# Editing a nanobody against a Yersiniaceae transcriptional regulator

The binder covers a short stretch of helix on a transcriptional regulator from Yersiniaceae, together with the loops around it. This surface mixes glutamates, aliphatic side chains, exposed backbone and a lysine. Every structure and binding outcome described here comes from computational prediction, not measurement.

Target sequence, possibly one domain of the protein: MNTGNTISNRAKSRRIELGLTQAEVAELAGITQQSYQQLEAGKTKKPRNLLEISSALKCTAQWLMYGKAKLSA

Starting nanobody: QVQLQESGGGLVQAGGSLRLSCAASGTTVSSNAVGWYRQAPGKERELVAGILRSGSTIYADSVKGRFTISRDNAKNTVYLQMNSLKPEDTAVYYCAVNIGNRGSSTDIVRYWGQGTQVTVSS

The two are predicted to dock like this:
């Protein structure tokens, strides 16, 4: 089943594109691996550390959250 | 108290090199992820390079091949060697460390240095 274009799918796709593990993204973002895993599992709709996560994934918070045109910092 | 002291910034001509230092106190650089970030006027702060506890390194695409992050555990210091500098590298550079309990804790706090200016003239 295709879950569409969600924050979970965007985060996972970007992480894989960058060649990073979930543990590495979490460490860069300054959150626990469990918290990051919940985001990719679709259990977190509005992550509290959006800016830190998007920075670790080298993308904008707007792109990560909403899937709009990619805005690089 | 955790403190980060950046140094090594300055004015340099395009094509030149600088080495930034981030000296840490109140924590150890080998036990925590450390990152270098930069912020140019009117832009968002961006991750430039990171070094993880394992020693694995991560780089922004714009600096890959030109910048090298490293750490010296004996001096409790993280470095950013910046080669082949371009005017677009002009920014205030900050180091940051993520400190907290490993494992199940959610208490991770990021500490920032004061920043050091890097200006690259053409």
């Amino acid at each position: 089943m295709n879950t569409g274009n969600t924050i979970s799918n965007r985060a996972k796709s970007r992480r894989i594109e960058l060649g990073l593990t979930q543990a590495e993204v979490a460490e860069l973002a300054g959150i626990t691996q469990q918290s990051y895993q919940q985001l990719e599992a679709g259990k977190t709709k509005k992550p509290r550390n959006l800016l830190e996560i998007s920075s670790a994934l080298k993308c904008t918070a707007q792109w990560l959250m909403y899937g709009k045109a990619k805005l690089s910092a | 108290q955790v403190q980060l002291q950046e140094s090594g910034g300055g004015l340099v001509q395009a094509g030149g090199s600088l080495r930034l230092s981030c000296a840490a106190s109140g924590t150890t650089v080998s036990s925590n992820a450390v990152g270098w970030y930069r912020q140019a006027p009117g832009k968002e702060r961006e991750l430039v390079a990171g070094i993880l506890r394992s020693g694995s390194t991560i780089y922004a695409d714009s600096v890959k091949g030109r910048f090298t992050i490293s750490r010296d555990n004996a001096k409790n210091t993280v470095y950013l060697q910046m080669n082949s500098l371009k005017p677009e590298d002009t920014a205030v550079y900050y180091c940051a460390v993520n400190i907290g309990n490993r494992g199940s804790s959610t208490d991770i706090v990021r500490y920032w240095g004061q920043g050091t200016q890097v200006t690259v003239s053409s």

Numbering runs sequentially along each chain and follows no antibody scheme. Residues belong to the binder unless marked as the target's. Each candidate is built from and compared with the incumbent, the best design so far, which is initially the starting nanobody.

## Candidate 1: Ala33→Ser, Tyr59→Trp, Ser105→Tyr

Ala33 in CDR1 rests against target Glu27, Tyr59 in CDR2 hydrogen-bonds through its backbone to target Lys58, and Ser105 in CDR3 grazes target Thr32. The predicted effect on target engagement is a reduction, so the incumbent stays. No reliable pose emerges. The larger aromatics may crowd the interface, but the edits cannot be separated.

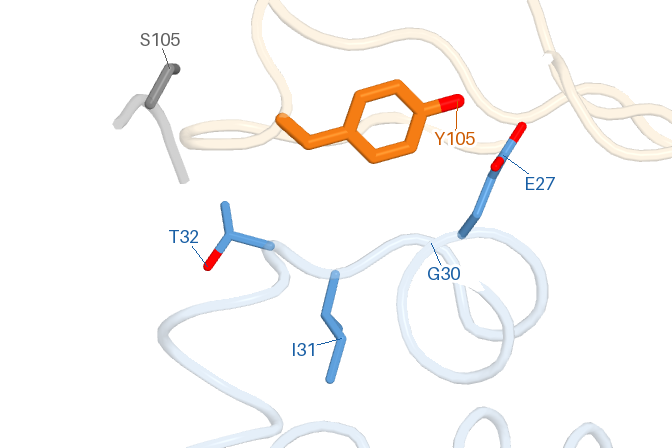
Ser105→Tyr laid onto the incumbent's pose near target Glu27, Gly30, Ile31 and Thr32, with the old side chain gray, the new one orange and target residues blue. Only one of the repeated predictions is pictured each time, with dashes for its possible hydrogen bonds; the text follows the consensus of the predictions, so the two can differ.

## Candidate 2: Leu52→Phe, Gly103→Lys

Leu52 in CDR2 nestles among Glu24, Glu27 and Leu28 of the target helix, while Gly103 in CDR3 makes no lasting contact. The variant's predicted binding underperforms the incumbent's, and both edits are dropped. Its placement is uncertain. A rigid ring may fit the helix poorly, or lysine may restrict the loop.

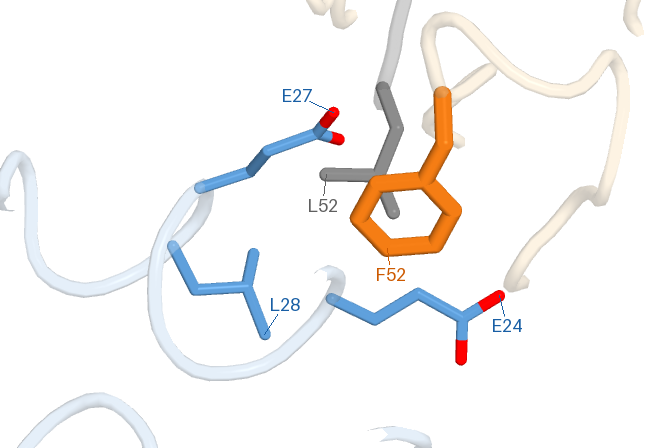
Leu52→Phe beside target Glu24, Glu27 and Leu28.

## Candidate 3: Gly50→Leu, Tyr59→Leu

In CDR2, Gly50 just reaches target Leu28, and the Tyr59 backbone bonds to target Lys58. These edits yield a binder expected to grip less firmly than the incumbent, which remains. It has no convincing pose. Leucine may need more room than position 50 offers, though losing the tyrosine could also matter.

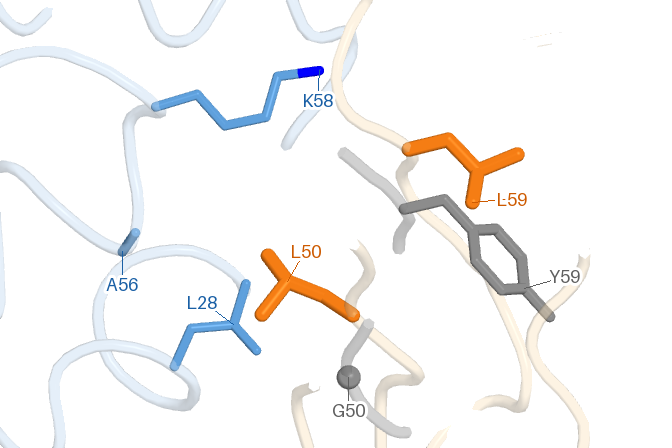
Gly50→Leu and Tyr59→Leu with target Leu28, Ala56 and Lys58.

## Candidate 4: Ile58→Ser

Ile58 in CDR2 makes hydrophobic contact with target Leu20 and Leu28. With this edit, the modelled interaction is essentially undisturbed, and the incumbent is kept. Serine only brushes target Leu28 and Lys58, and target Lys58 loses both its hydrogen bond to Tyr59 and its salt bridge to framework Asp61. The contacts do not explain the tie, but isoleucine's bulk appears dispensable.

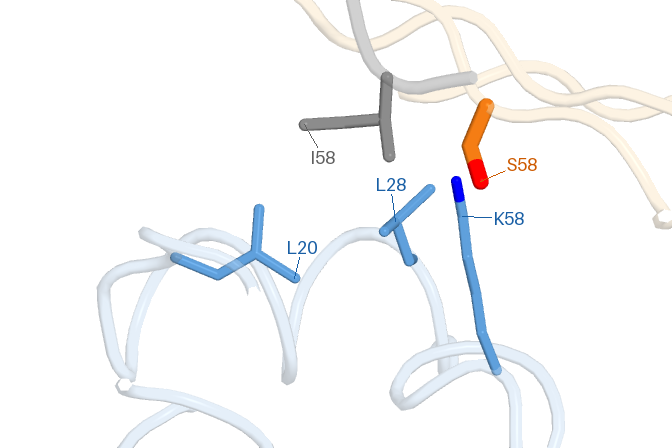
Ile58→Ser near target Leu20, Leu28 and Lys58.

## Candidate 5: Ile58→Tyr, Asn98→Gly, Thr106→Ile

Ile58 lies against target Leu20 and Leu28. In CDR3, Asn98 hydrogen-bonds to the backbone of target Glu27 and Leu28 and meets target Gly30, while Thr106 skims target Thr32. Predicted engagement is reduced relative to the incumbent, so none of the edits is kept. The complex cannot be modelled with confidence. Glycine removes the bonding amide, a plausible cost, but either larger side chain could contribute.

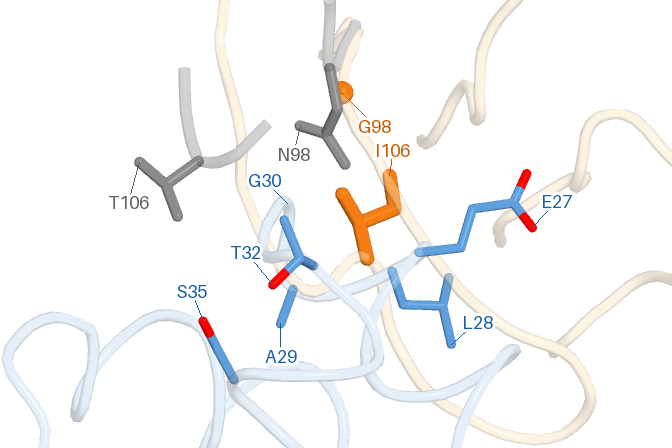
Asn98→Gly and Thr106→Ile laid onto the incumbent's pose by target Glu27, Leu28, Ala29, Gly30, Thr32 and Ser35.

## Candidate 6: Ser54→Gly, Ser105→Gly, Ile108→Asn

Ser54 in CDR2 has no stable partner, Ser105 lightly touches target Thr32, and Ile108 in CDR3 covers target Gly30, Ile31 and Thr32. The variant's computed binding falls below that of the incumbent, which stands. No dependable pose is found. Two new glycines may loosen the loops, and the effect of asparagine alone is unknown.

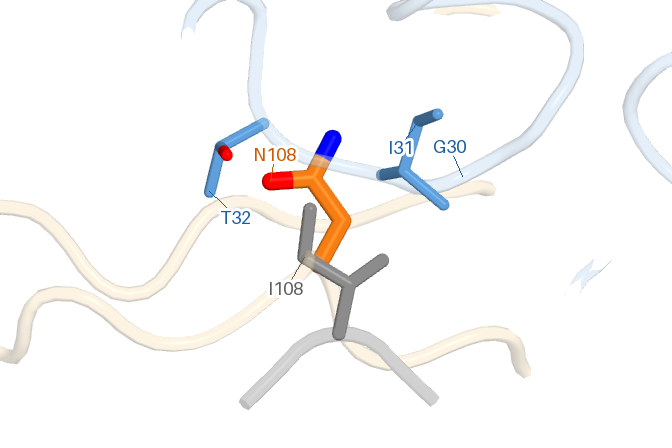
Ile108→Asn against target Gly30, Ile31 and Thr32.

## Candidate 7: Ala33→Ser, Ser56→Gly, Ser105→Gly

Ala33 contacts target Glu27, while Ser56 in CDR2 and Ser105 make glancing contact with target Glu24 and Thr32, respectively. The resulting binder is predicted to hold the target less firmly than the incumbent and is set aside. Its orientation is unresolved. Ala33→Ser and Ser105→Gly have each now featured in two losses, though never alone.

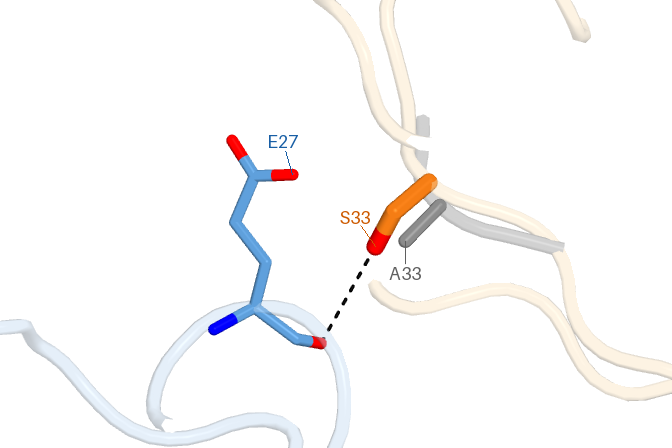
Ala33→Ser next to target Glu27.

## Candidate 8: Leu52→Arg, Arg110→Lys

Leu52 sits on target Glu24, Glu27 and Leu28, and Arg110 in CDR3 hydrogen-bonds to the backbone of target Leu28. These edits undermine the predicted interaction, leaving the incumbent in place. There is no trustworthy pose. Nearby glutamates may not compensate arginine for lost leucine packing, and lysine may not reproduce the bonding geometry of Arg110.

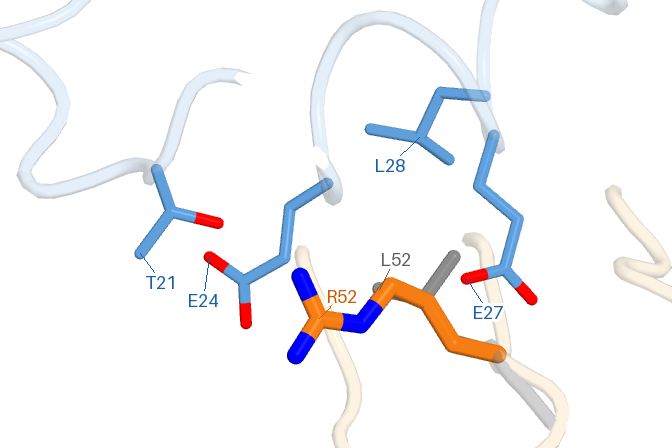
Leu52→Arg laid onto the incumbent's pose among target Thr21, Glu24, Glu27 and Leu28.

## Candidate 9: Ser56→Lys, Asn98→Ser, Ile108→Asp

Ser56 grazes target Glu24, Asn98 bonds to the backbone of target Glu27 and Leu28, and Ile108 spans target Gly30 to Thr32. Predicted target engagement improves, and this candidate becomes the incumbent with all three edits.

Lys56 lies along target Glu24, forms a salt bridge with it and hydrogen-bonds to the backbone of target Gly19. Ser98 retains only faint contact with target Gly30. Asp108 rests on that glycine and makes a backbone-to-backbone hydrogen bond with it, while neighboring Asp107 gains packing on target Ile31 and a hydrogen bond to the backbone of target Thr32. The new charge pair and closer loop pairing probably outweigh the lost asparagine bonds, although individual credit cannot be assigned here.

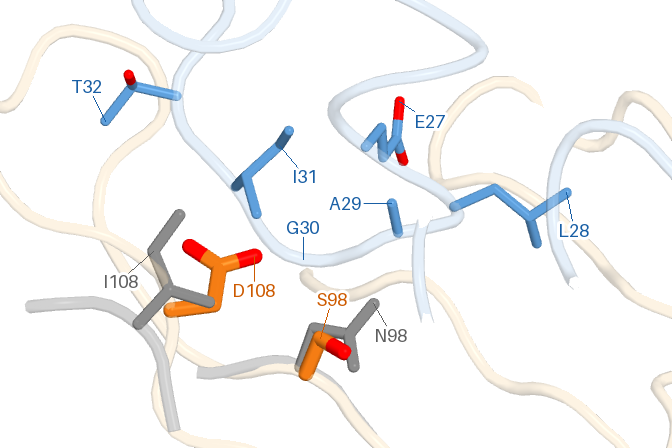
Ile108→Asp and Asn98→Ser along target Glu27 through Thr32.

## Candidate 10: Leu52→Tyr, Asp107→Trp, Asp108→Trp

Leu52 packs against the target helix, Asp107 engages target Ile31 and Thr32, and Asp108 pairs with target Gly30. The variant's predicted binding falls far short of the incumbent's, and it is discarded. It finds no reliable placement. Three large rings probably overfill surfaces that shorter side chains approach closely.

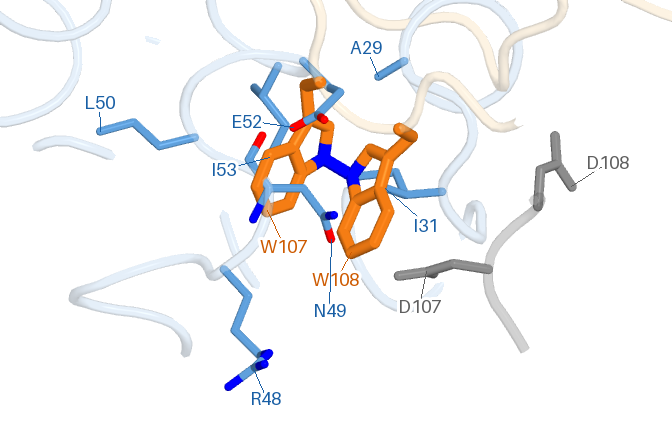
Asp107→Trp and Asp108→Trp laid onto the incumbent's pose near target Ala29, Ile31, Arg48, Asn49, Leu50, Glu52 and Ile53.

## Candidate 11: Leu52→Phe

Leu52, in contact with target Glu24, Glu27 and Leu28, is now edited alone. The edit yields a binder expected to grip far less firmly than the incumbent, so leucine stays. No credible pose remains. Both side chains are hydrophobic, which suggests that the site selects for leucine's size and branched shape.

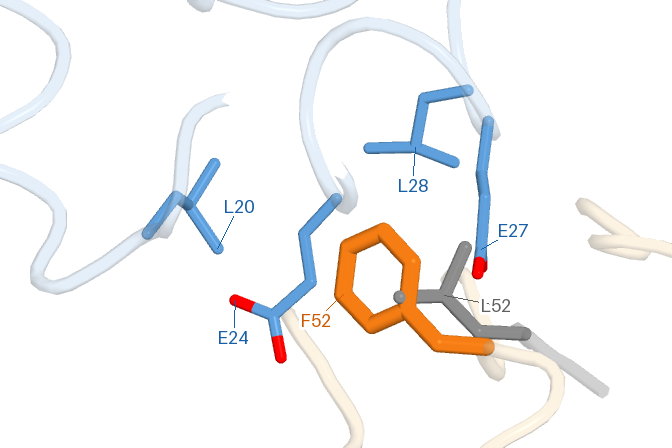
Leu52→Phe with target Leu20, Glu24, Glu27 and Leu28.

## Candidate 12: Arg53→Ser, Asp107→Ser, Arg110→Lys

Arg53 in CDR2 holds target Glu27 through packing, a salt bridge and a backbone hydrogen bond. Asp107 engages target Ile31 and Thr32, and Arg110 bonds to the backbone of target Leu28 and Ala29. The edits weaken the computed interaction and are not kept. The binding mode is uncertain. Serine cannot preserve the salt bridge, but three polar anchors change together and any could be responsible.

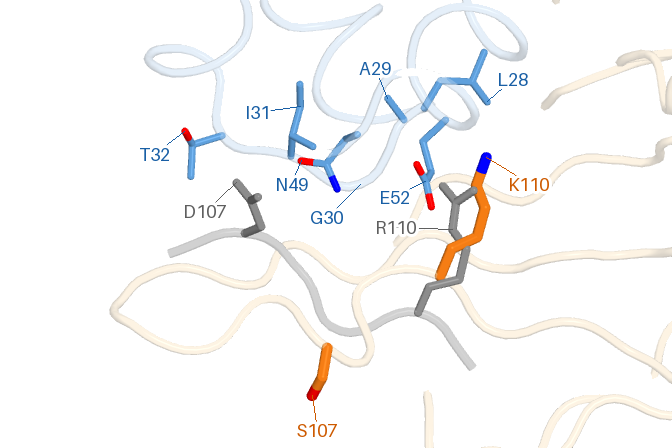
Arg110→Lys and Asp107→Ser near target Leu28 through Thr32, Asn49 and Glu52.

## Candidate 13: Lys56→Ser

Lys56 pairs with target Glu24 and bonds to the backbone of target Gly19. Restoring serine greatly reduces predicted engagement, so the incumbent keeps its lysine. The variant cannot be placed confidently. Serine lacks both the charge and the reach for these contacts, which suggests that Lys56 contributes substantially to the gain in candidate 9.

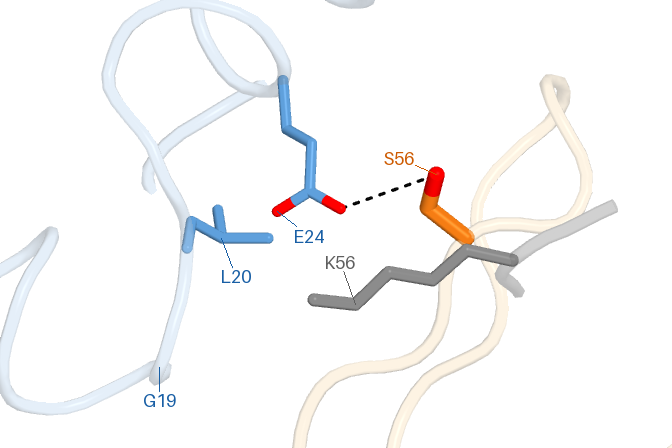
Lys56→Ser near target Gly19, Leu20 and Glu24.

## Candidate 14: Thr106→Pro

Thr106 makes only marginal contact with target Thr32. The proline variant's modelled binding underperforms that of the incumbent, which is retained. No clear pose emerges. So slight a contact hardly explains the loss. Proline more likely constrains the backbone just before Asp107 and Asp108, hindering their fit to the target loop.

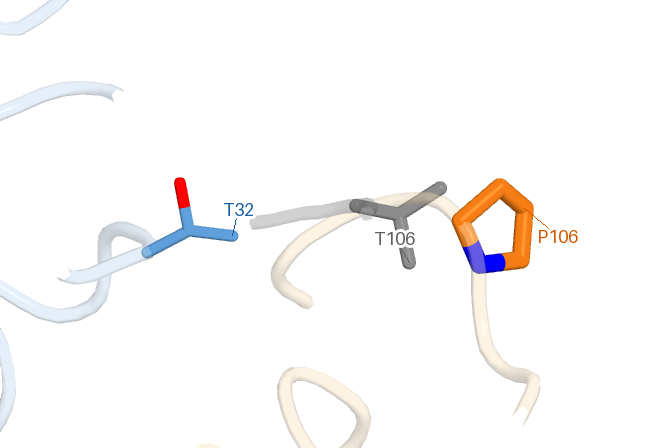
Thr106→Pro beside target Thr32.

## Candidate 15: Leu52→Lys, Ser105→His

Leu52 rests on target Glu24, Glu27 and Leu28, and Ser105 brushes target Thr32. Together the edits yield a binder predicted to grip far less firmly, and the incumbent stays. Its position on the target is unresolved. Histidine may contribute, but the loss fits the idea that position 52 needs compact hydrophobic packing despite its acidic neighbors.

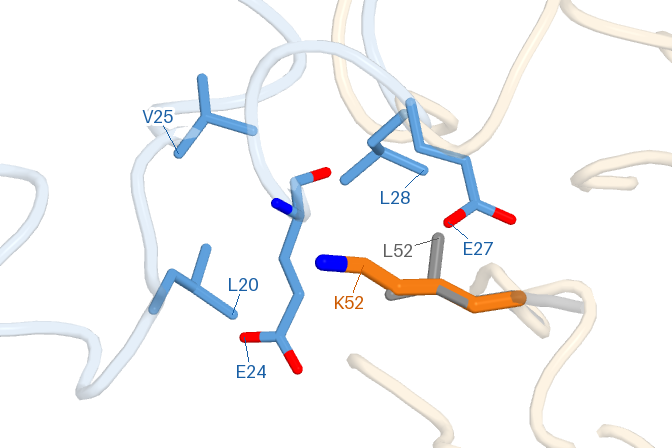
Leu52→Lys laid onto the incumbent's pose by target Leu20, Glu24, Val25, Glu27 and Leu28.

## Candidate 16: Ser98→Asn

Ser98 just reaches target Gly30. Restoring asparagine reinforces the predicted interaction, making this the new incumbent. Asn98 again hydrogen-bonds to the backbone of target Glu27 and Leu28 and packs against target Gly30. A close like-charge encounter between binder Lys64 and target Lys58 also disappears. The amide probably reaches carbonyls at the helix end that serine cannot, so candidate 9 seems to have won despite its serine.

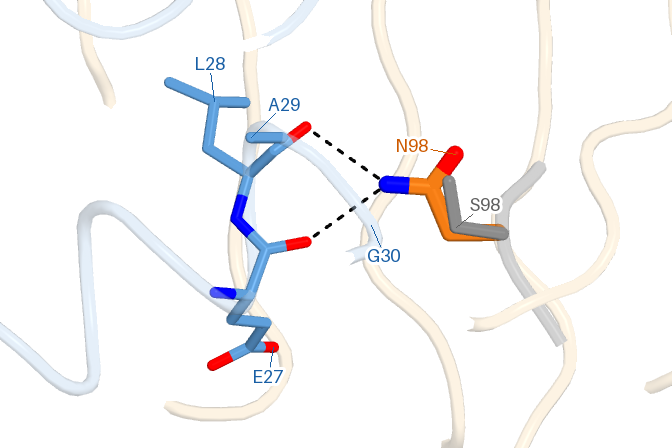
Ser98→Asn by target Glu27, Leu28, Ala29 and Gly30.

## Candidate 17: Ile58→Thr, Thr106→Gly

In the incumbent, Ile58 contacts target Leu20, Leu28 and Lys58, while Thr106 skims target Thr32. Predicted engagement improves, and both edits are carried forward.

Thr58 gives up target Leu20 but still packs against target Leu28 and Lys58, adding a hydrogen bond to the lysine. Gly106 remains marginal. Framework Leu47 leaves target Leu28, and Arg102 in CDR3 loses its packing on target Glu27 and its bond to the backbone of target Ile31. Threonine's methyl and hydroxyl may suit this partly polar site, and glycine may relax the loop, but neither is tested alone.

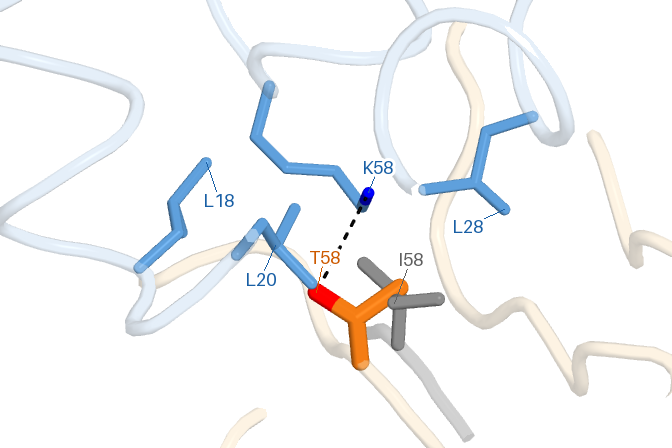
Ile58→Thr among target Leu18, Leu20, Leu28 and Lys58.

## The resulting design

Candidate 17 is the best overall, carrying Ser56→Lys, Ile58→Thr, Thr106→Gly and Ile108→Asp. Its predicted binding is far better than that of the starting nanobody, though the modelled interface is only moderately confident.

Final sequence: QVQLQESGGGLVQAGGSLRLSCAASGTTVSSNAVGWYRQAPGKERELVAGILRSGKTTYADSVKGRFTISRDNAKNTVYLQMNSLKPEDTAVYYCAVNIGNRGSSGDDVRYWGQGTQVTVSS

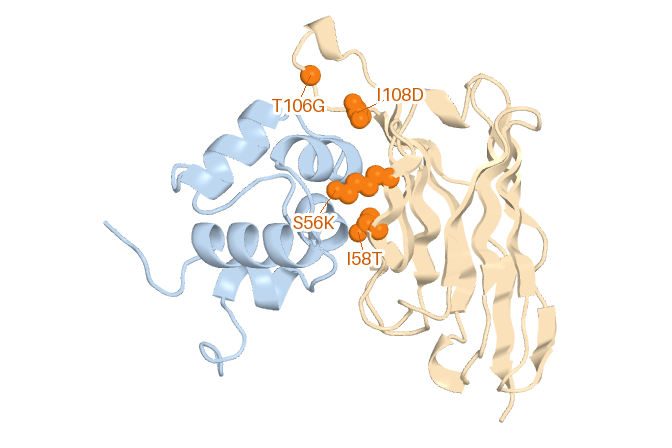
The final complex, with the target pale blue, the binder pale orange and side chains that differ from the start as orange spheres.

## What this target wants from a binder

The predictions favor a compact hydrophobic contact on the target helix, flanked by positive charges. Leu52 supplies the packing on target Glu24, Glu27 and Leu28, while Lys56 pairs with target Glu24 and Arg53 with target Glu27. Ala33 also rests against target Glu27. At position 58, a small side chain is tolerated, and threonine offers both packing and a hydrogen bond to target Lys58.

Where the helix ends, the models favor hydrogen bonds to exposed target backbone: Asn98 to Glu27 and Leu28, Arg110 to Leu28 and Ala29, Asp108 to Gly30, and Asp107 to Thr32. At the edges of the final model, Asp107 forms a salt bridge with target Arg48, Asp61 forms one with target Arg14, and Leu47 packs against target Ser55 and Lys58.

Single edits give the firmest support to Leu52, Lys56 and Asn98, and argue against phenylalanine at 52, serine at 56 or 98, and proline at 106. On the weaker evidence of combined edits, the predictions also disfavor tyrosine or positive charge at 52, tryptophans at 107 and 108, and replacing Arg53 or Arg110.